# An antibody interface on a Treponema antitoxin

The target is a RelB/DinJ family antitoxin from a type II toxin-antitoxin system of Treponema.

Target sequence, possibly one domain of the protein: MANSLVQVRVDDKLKDEVTAIYDQLGLDLSTAVRIFFKRSVAEKGIPFAMKIDYNNKKDIIRKRDSVKHS

Starting antibody Fv: VH: QVHLVQSGAEVKKPGASVKVSCKASGYTFTKHLIHWVRQAPGQRLEWMGWILPSSGSTRYSQKFQDRVTITRDTSASTAYMELSSLRSEDTAVYYCALGKPGKKVGGFAIWGQGTMVTVSS VL: DIVMTQSPDSLAVSLGERATINCKSSQNLDLAGQGINQLAWYQQKPGQPPKLLFYWASNRLSGVPDRFSGSGSGTDFTLTISSLQAEDVAVYYCHQSLIPPLTFGGGTKVEIK

Folding the sequences together gives this model.
Amino acid sequence: MANSLVQVRVDDKLKDEVTAIYDQLGLDLSTAVRIFFKRSVAEKGIPFAMKIDYNNKKDIIRKRDSVKHS
Amino acid sequence: QVHLVQSGAEVKKPGASVKVSCKASGYTFTKHLIHWVRQAPGQRLEWMGWILPSSGSTRYSQKFQDRVTITRDTSASTAYMELSSLRSEDTAVYYCALGKPGKKVGGFAIWGQGTMVTVSS
Amino acid sequence: DIVMTQSPDSLAVSLGERATINCKSSQNLDLAGQGINQLAWYQQKPGQPPKLLFYWASNRLSGVPDRFSGSGSGTDFTLTISSLQAEDVAVYYCHQSLIPPLTFGGGTKVEIK
Repeated sequence: MANSLVQVRVDDKLKDEVTAIYDQLGLDLSTAVRIFFKRSVAEKGIPFAMKIDYNNKKDIIRKRDSVKHS
Repeated sequence: QVHLVQSGAEVKKPGASVKVSCKASGYTFTKHLIHWVRQAPGQRLEWMGWILPSSGSTRYSQKFQDRVTITRDTSASTAYMELSSLRSEDTAVYYCALGKPGKKVGGFAIWGQGTMVTVSS
Repeated sequence: DIVMTQSPDSLAVSLGERATINCKSSQNLDLAGQGINQLAWYQQKPGQPPKLLFYWASNRLSGVPDRFSGSGSGTDFTLTISSLQAEDVAVYYCHQSLIPPLTFGGGTKVEIK
């Protein structure tokens, strides 16, 4: 039954933008964070590439664009 | 209590532009995405894009990206959708829509009444 | 783009009988395997904007009658009207909210036989 609280200070603009995106999915911030934690545990690592991360872009362009950073 | 009220019907010629307004009330305008969706007669609904009013950040459907501009006036709690280089196939009802403020709803719970835009020569 | 395919295109059902509408997506709509299917159903009557009936496939909006139910997961979803009423004559659309562009199905027109 033990629960712990995790708090994260974030820039206001980032918080507003991500909150609006999650609202569109029907999620609150805490639920989205719990999903991220569960996936990290399941994959035993960060569940997405941490380098140049373009969520709207396909992962397919990251490596070939390493010289042309944008 | 939450309302989206759109501007009136428009008749345009091919090549012109149209700007449809969507005045929001009953919630904190700046905190919720406003989406634009159109429907040509007898056809399916078609998502055009969204805006976050606080930052003005937008996302457009690739189909419309070259011709659509979504903006807002936060002091008037109003969003706008402008579609340029109009063609006859742009004849449709244009809607603004949003989720449900205060509830996490994964769909468009609130819709404007729609704005008919007719493009004819 | 995620393609949303509805069937049938039109459906004629006697009053009090069951109407079944199917929706298939070209991609899995379950958000990160969490059982949160980003699928919504809308009802639209002539001259009116769509009315949201369900989100996450099976979550009913308040005010939607109990005779409506939403089910399915992954790529296959169903909207069921267990006992069709006269006021249920409308076009029904499914809609995915997982990946922009946020695409809609082609619609299913439900009529009284």

The site comprises helical residues Lys13, Asp16, Glu17, Ala20, Ile21, Asp23, Gln24, Leu25, Ile35, Lys38 and Arg39, together with the loop residues Gly26, Leu27 and Asp28. Target residues carry no prefix, while H: and L: mark the antibody's heavy and light chains, each numbered sequentially.

All structures and binding outcomes here are computed, and none is measured. Each round mutates the reference, the best design so far, and is compared with it.

## The heavy chain along the helix and loop

Round 1 changes H:lysine 104 to arginine in CDR-H3. The lysine forms a salt bridge with Asp23 and lies against Gly26, Leu27 and Asp28. Predicted binding holds steady, and the reference stays. Arginine keeps these contacts and adds a hydrogen bond to the Leu27 backbone, while H:Ser55 bonds to Glu17. The two long, positive side chains apparently do much the same job.

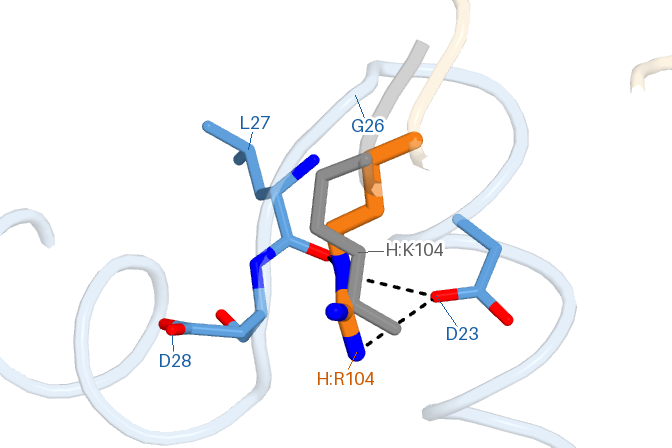
H:Lysine 104 to arginine beside Asp23, Gly26, Leu27 and Asp28, with the old side chain gray, the new one orange and target residues blue. Dashes in these pictures mark polar contacts in a single prediction; the discussion ignores those that don't recur across predictions.

Round 2 changes H:arginine 59 to threonine in CDR-H2, where the arginine has no lasting contact with the target. The variant is predicted to bind about as well as the reference and is set aside. Threonine also makes no regular contact, which probably explains the tie, although H:Trp50 now rests against Gln24.

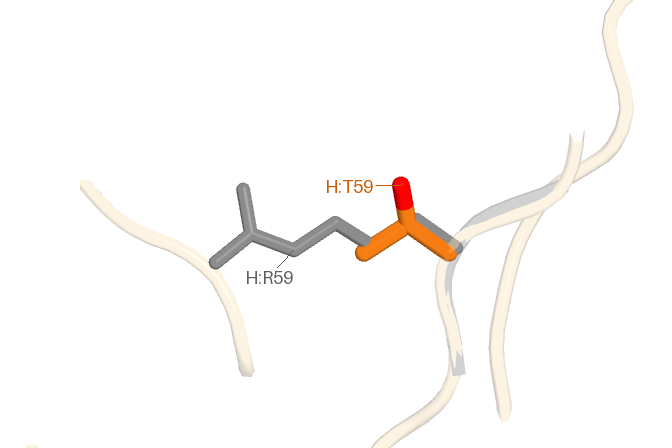
H:Arginine 59 to threonine, with the old binder overlaid on the new pose and no target residue near enough to draw.

Round 3 combines H:lysine 104 to serine with H:glycine 106 to leucine. The lysine pairs with Asp23, and the glycine only grazes Gln24, Leu25 and Gly26. Against the reference, the pair likely ties on binding and is not kept. In a shifted pose, serine gives up the salt bridge, leucine packs against Leu25 and Gly26, and H:Trp50 bonds to Gln24. Gains may offset losses, or the bridge may matter little.

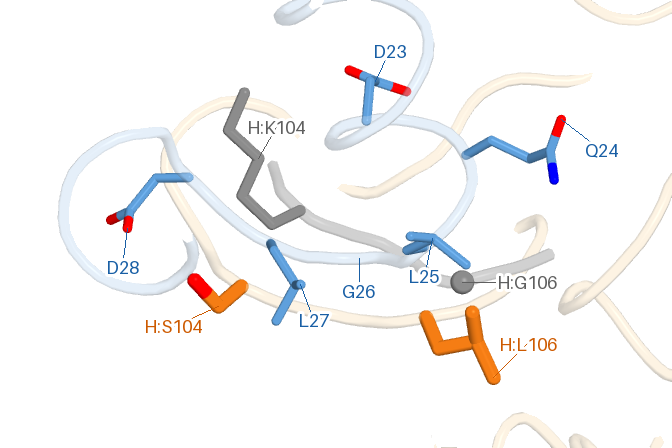
H:Lysine 104 to serine and H:glycine 106 to leucine, with target residues Asp23 through Asp28.

Round 4 makes three mutations: H:leucine 52 to glycine, H:lysine 104 to tyrosine and L:leucine 98 to threonine. H:Leu52 covers Glu17 and Ala20, H:Lys104 reaches Asp23 and the loop, and L:Leu98 brushes Leu25. Together they are predicted to impair binding and are discarded. The variant has no reliable pose. Losing hydrophobic surface and a charge at once could be responsible, but no single mutation can be blamed.

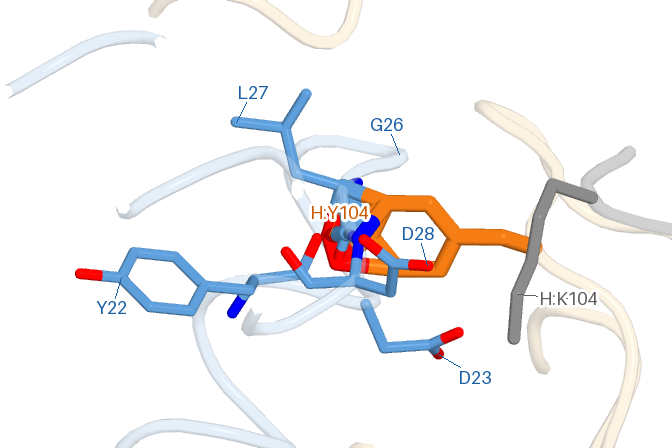
H:Lysine 104 to tyrosine, with Tyr22, Asp23, Gly26, Leu27 and Asp28.

Round 5 changes H:leucine 52 to alanine and L:leucine 102 to tyrosine. The first leucine contacts Glu17 and Ala20, and the second lightly touches Gln24. Computed binding is about level, so the reference stands. Alanine retains only Glu17 and tyrosine finds no steady partner, but H:Leu33 and H:Trp50 pick up Ile21 and H:Ser55 bonds to Glu17. Neighbours seem able to compensate for a smaller side chain at H:52.

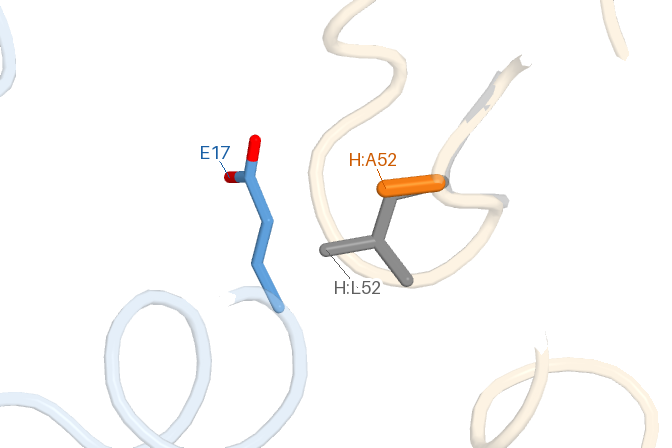
H:Leucine 52 to alanine beside Glu17, with the old binder overlaid on the new pose.

## CDR-L1 and the surroundings of Leu25 and Leu27

Round 6 changes L:alanine 32 to aspartate in CDR-L1, where alanine skims Ile35 and Arg39. The modelled variant binds much like the reference and is not adopted. Aspartate packs against Ile35 and forms a salt bridge with Arg39. The cost of stripping water from both charges may cancel the benefit of pairing them.

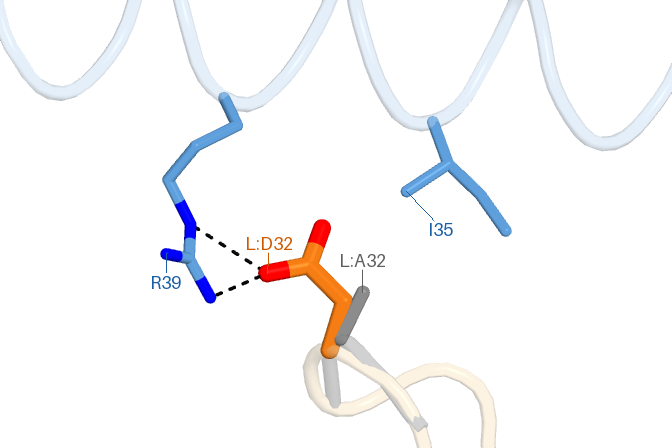
L:Alanine 32 to aspartate beside Ile35 and Arg39, with the old binder overlaid on the new pose.

Round 7 changes H:glycine 107 to arginine, at a CDR-H3 position without steady target contact. The predicted result is a tie, leaving the reference in place. Arginine just reaches Gln24 and Leu25, and H:Lys104 loses Leu27. The added charge finds no acidic partner on the target and so presumably contributes little.

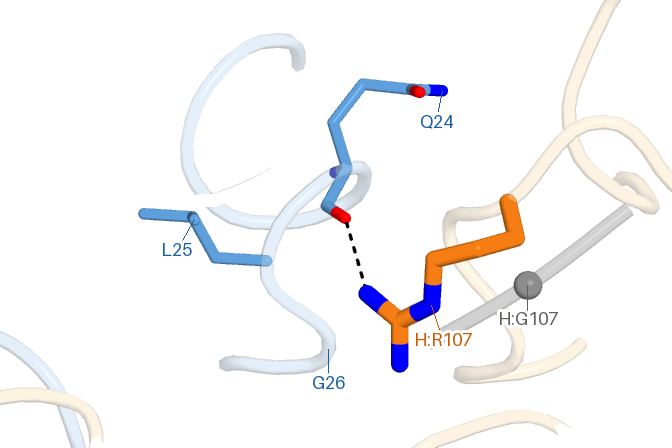
H:Glycine 107 to arginine, with Gln24, Leu25 and Gly26.

Round 8 pairs H:arginine 59 to lysine with L:leucine 31 to arginine. H:Arg59 sits clear of the target, whereas L:Leu31 packs against Leu27. The combination is expected to weaken binding and is dropped. No dependable pose emerges. Since H:59 has already tolerated threonine, suspicion falls on L:31, where a charged group replaces one partner in a hydrophobic contact.

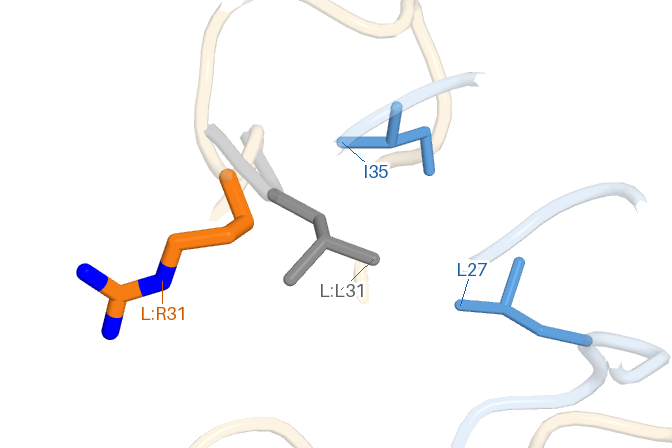
L:Leucine 31 to arginine near Leu27 and Ile35, with the variant overlaid on the earlier design's pose.

Round 9 changes H:serine 54 to alanine and L:leucine 31 to lysine. The serine grazes Asp16, and the leucine rests on Leu27. Predicted binding worsens, so the reference remains. Again the pose is uncertain. Both variants with a positive charge at L:31 lose, suggesting that the patch around Leu27 prefers a nonpolar partner, though neither tests that mutation alone.

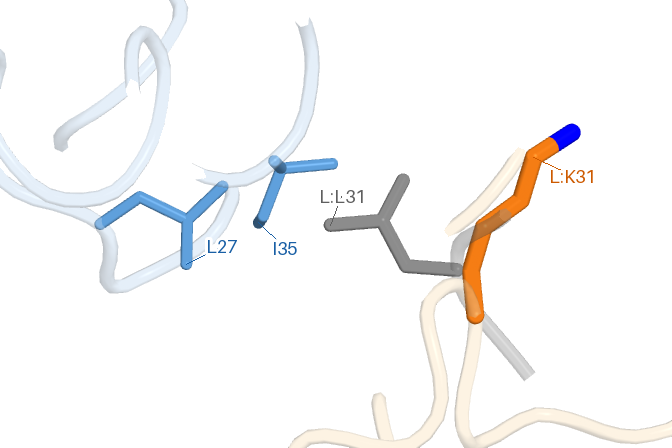
L:Leucine 31 to lysine, with Leu27 and Ile35.

Round 10 changes H:glycine 106 to tyrosine and L:isoleucine 36 to asparagine. The glycine lies lightly against Gln24, Leu25 and Gly26, and the isoleucine against Leu27. This variant is predicted to match the reference and is not retained. Tyrosine packs against Gly26, which asparagine only brushes. H:Lys104 loses its Asp23 bridge and its contacts with Leu27 and Asp28, while H:Trp50 gains Ile21 and H:Ser55 gains Glu17. Contacts appear to be traded without net benefit.

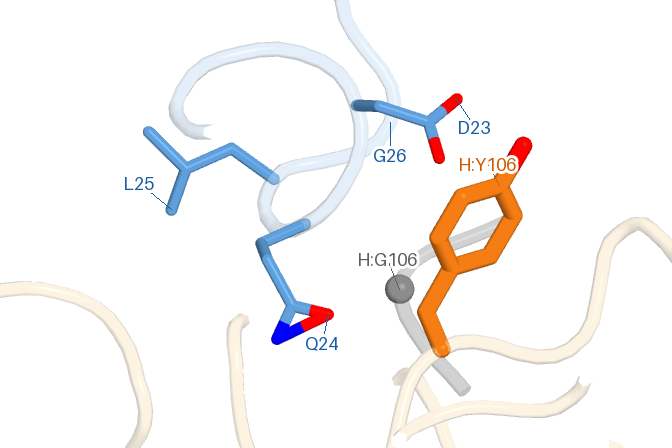
H:Glycine 106 to tyrosine, with Asp23, Gln24, Leu25 and Gly26.

## Around Gln24 and along its helix

Round 11 combines H:histidine 35 to glutamine, H:arginine 59 to histidine and L:leucine 102 to tyrosine. H:His35 and L:Leu102 make glancing contact with Gln24, and H:Arg59 has no steady partner. Against the reference, the trio likely ties on binding and is left behind. The pose shifts, and both glutamine and tyrosine hydrogen-bond to Gln24, while H:His59 stays out of contact. The new bonds may merely replace bonds to water.

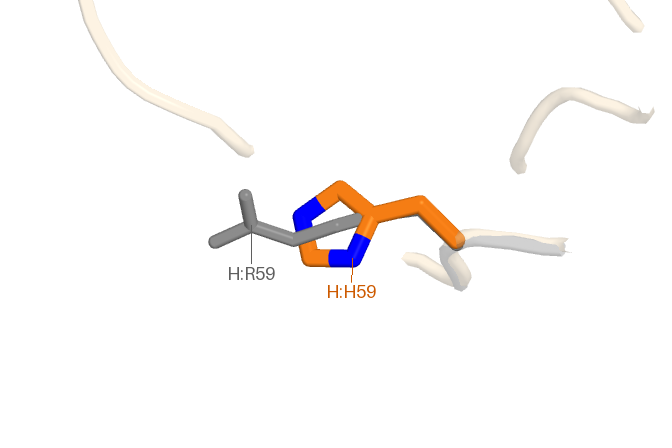
H:Arginine 59 to histidine, with the old binder overlaid on the new pose and no target residue within drawing range.

Round 12 changes H:serine 57 to phenylalanine in CDR-H2 and H:glycine 99 to asparagine in CDR-H3. The serine just touches Glu17, and the glycine has no regular contact. The pair improves predicted binding and becomes the reference. Phenylalanine lies against Glu17 and Ala20, and asparagine hydrogen-bonds to the Asp23 backbone.

The pose moves as well: H:Leu33 gains Asp23 and H:Trp50 engages Ala20 and Gln24, while H:Leu52 leaves Glu17, L:Leu31 leaves Leu27 and H:Lys104 loses its Asp23 bridge. A ring covering the helix and an amide anchoring the backbone could each help, but their contributions cannot be separated.

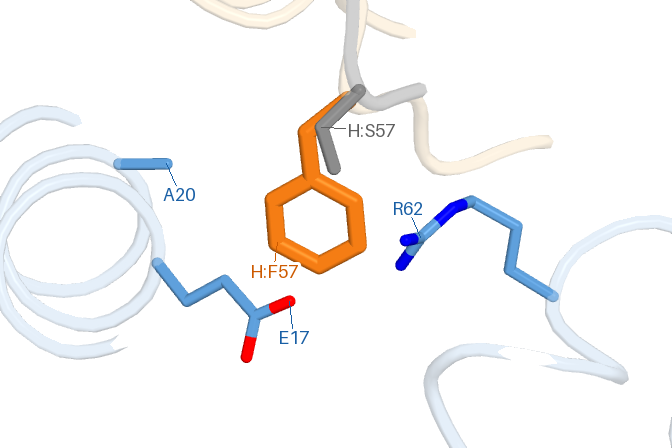
H:Serine 57 to phenylalanine with Glu17, Ala20 and Arg62, the old binder overlaid on the new pose.

Round 13 changes H:glycine 106 to alanine. In the new reference, this glycine grazes Leu25 and Gly26. Computed binding improves, and the mutation is carried forward. The added methyl group packs against Leu25. The pose shifts again, so that H:Lys31 forms a salt bridge with Asp16, and H:Leu52 and H:Ser55 engage Glu17, while the contacts just gained by H:Leu33 and H:Trp50 disappear.

Alanine may fill a small gap and stiffen the loop. Leucine and tyrosine brought no gain here, but they came with other mutations on an earlier reference, so a preference for small size is tentative.

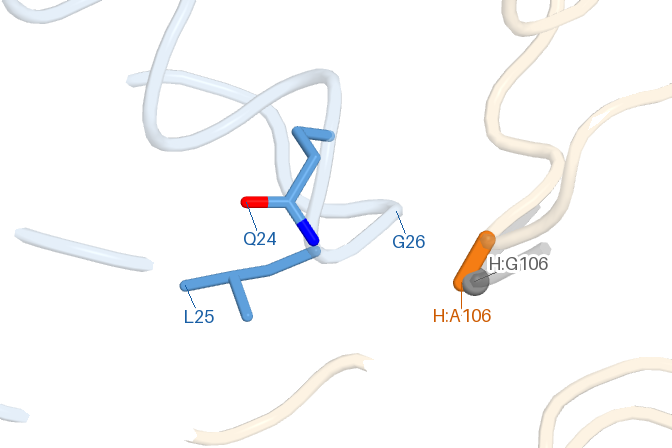
H:Glycine 106 to alanine, with Gln24, Leu25 and Gly26.

## The charged flanks of the site

Round 14 combines H:serine 54 to glycine, L:glycine 33 to asparagine and L:glutamine 34 to glutamate. H:Ser54 brushes Asp16, L:Gly33 has no steady contact, and L:Gln34 lies against Ile35. The variant is predicted to bind more strongly and becomes the reference. Glutamate keeps Ile35 and adds a salt bridge with Lys38, while neither of the other new residues makes lasting contact. Elsewhere, H:Lys31 packs against Asp16 and H:Lys104 leaves Leu27. The new charge pair is a plausible cause, although the other mutations could act through loop shape.

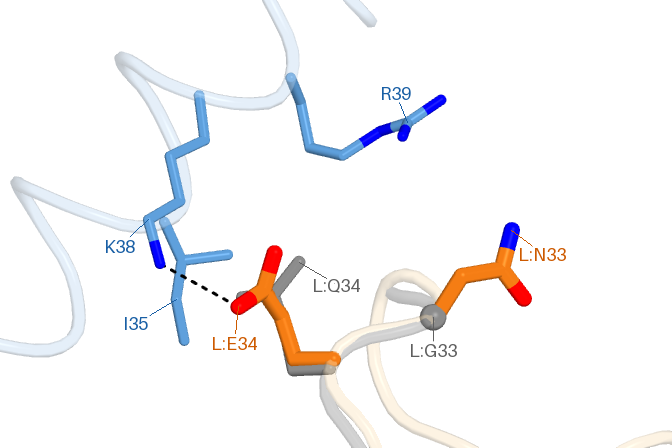
L:Glutamine 34 to glutamate and L:glycine 33 to asparagine, with Ile35, Lys38 and Arg39.

Round 15 revisits H:lysine 104 to arginine, with the lysine now packing against Asp28 and forming a salt bridge to it. Against the reference, arginine likely ties on binding, so lysine stays. Arginine preserves the bridge and adds Gly26, while H:Asn99 loses its bond to the Asp23 backbone. As in round 1, either positive side chain seems to serve.

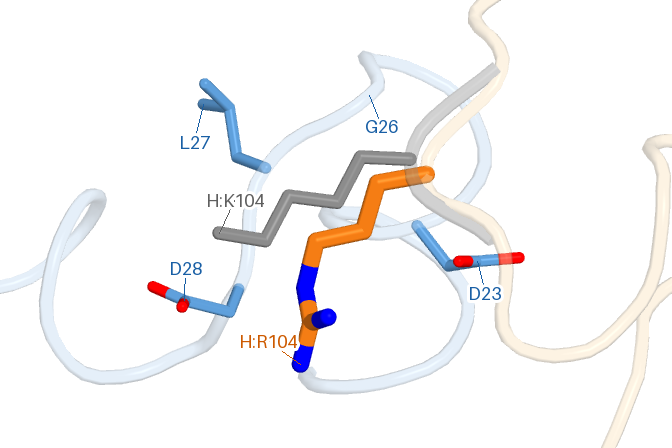
H:Lysine 104 to arginine with Asp23, Gly26, Leu27 and Asp28, the old binder overlaid on the new pose.

## What the target wants from a binder

The best design overall comes from round 14 and carries H:Gly54, H:Phe57, H:Asn99, H:Ala106, L:Asn33 and L:Glu34. Its predicted binding is far better than that of the starting antibody, though its modelled interface is only moderately certain.

Final sequence: VH: QVHLVQSGAEVKKPGASVKVSCKASGYTFTKHLIHWVRQAPGQRLEWMGWILPGSGFTRYSQKFQDRVTITRDTSASTAYMELSSLRSEDTAVYYCALNKPGKKVAGFAIWGQGTMVTVSS VL: DIVMTQSPDSLAVSLGERATINCKSSQNLDLANEGINQLAWYQQKPGQPPKLLFYWASNRLSGVPDRFSGSGSGTDFTLTISSLQAEDVAVYYCHQSLIPPLTFGGGTKVEIK

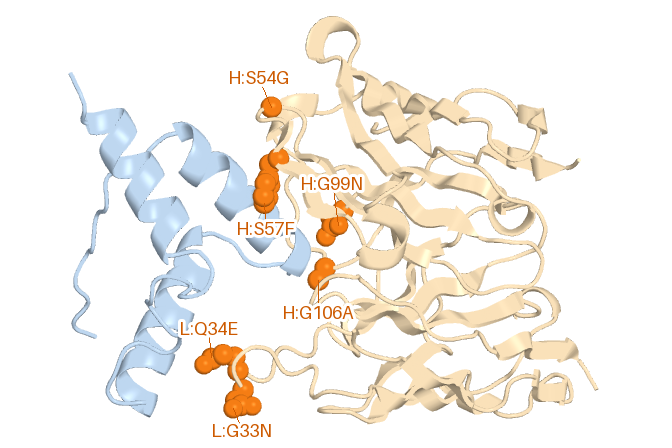
The whole final complex, with the target pale blue, the binder pale orange and side chains that differ from the start as orange spheres.

The predictions favor nonpolar cover for the helix face from Glu17 to Gln24, supplied by H:Leu33, H:Leu52 and H:Phe57, with H:Ser55 bonding to Glu17. They also favor hydrophobic partners for Leu25 and Leu27: an alanine at H:106, the only retained mutation tested alone, and a leucine at L:31.

Hydrogen-bond donors hold the target backbone in the middle of the site, with H:Asn99 reaching Asp23 and Gln24, and L:Gln38 and L:Trp56 reaching Leu25. On the flanks, the favored design matches charges: H:Lys31 to Asp16, lysine at H:104 (or equally arginine) to Asp28, and L:Glu34 to Lys38.

The predictions argue against a positive charge at L:31 and against changing H:52 to glycine, H:104 to tyrosine and L:98 to threonine together. They show no benefit from varying H:59, adding side-chain bonds to Gln24 or pairing an aspartate with Arg39, so an extra polar contact should not be assumed to strengthen binding.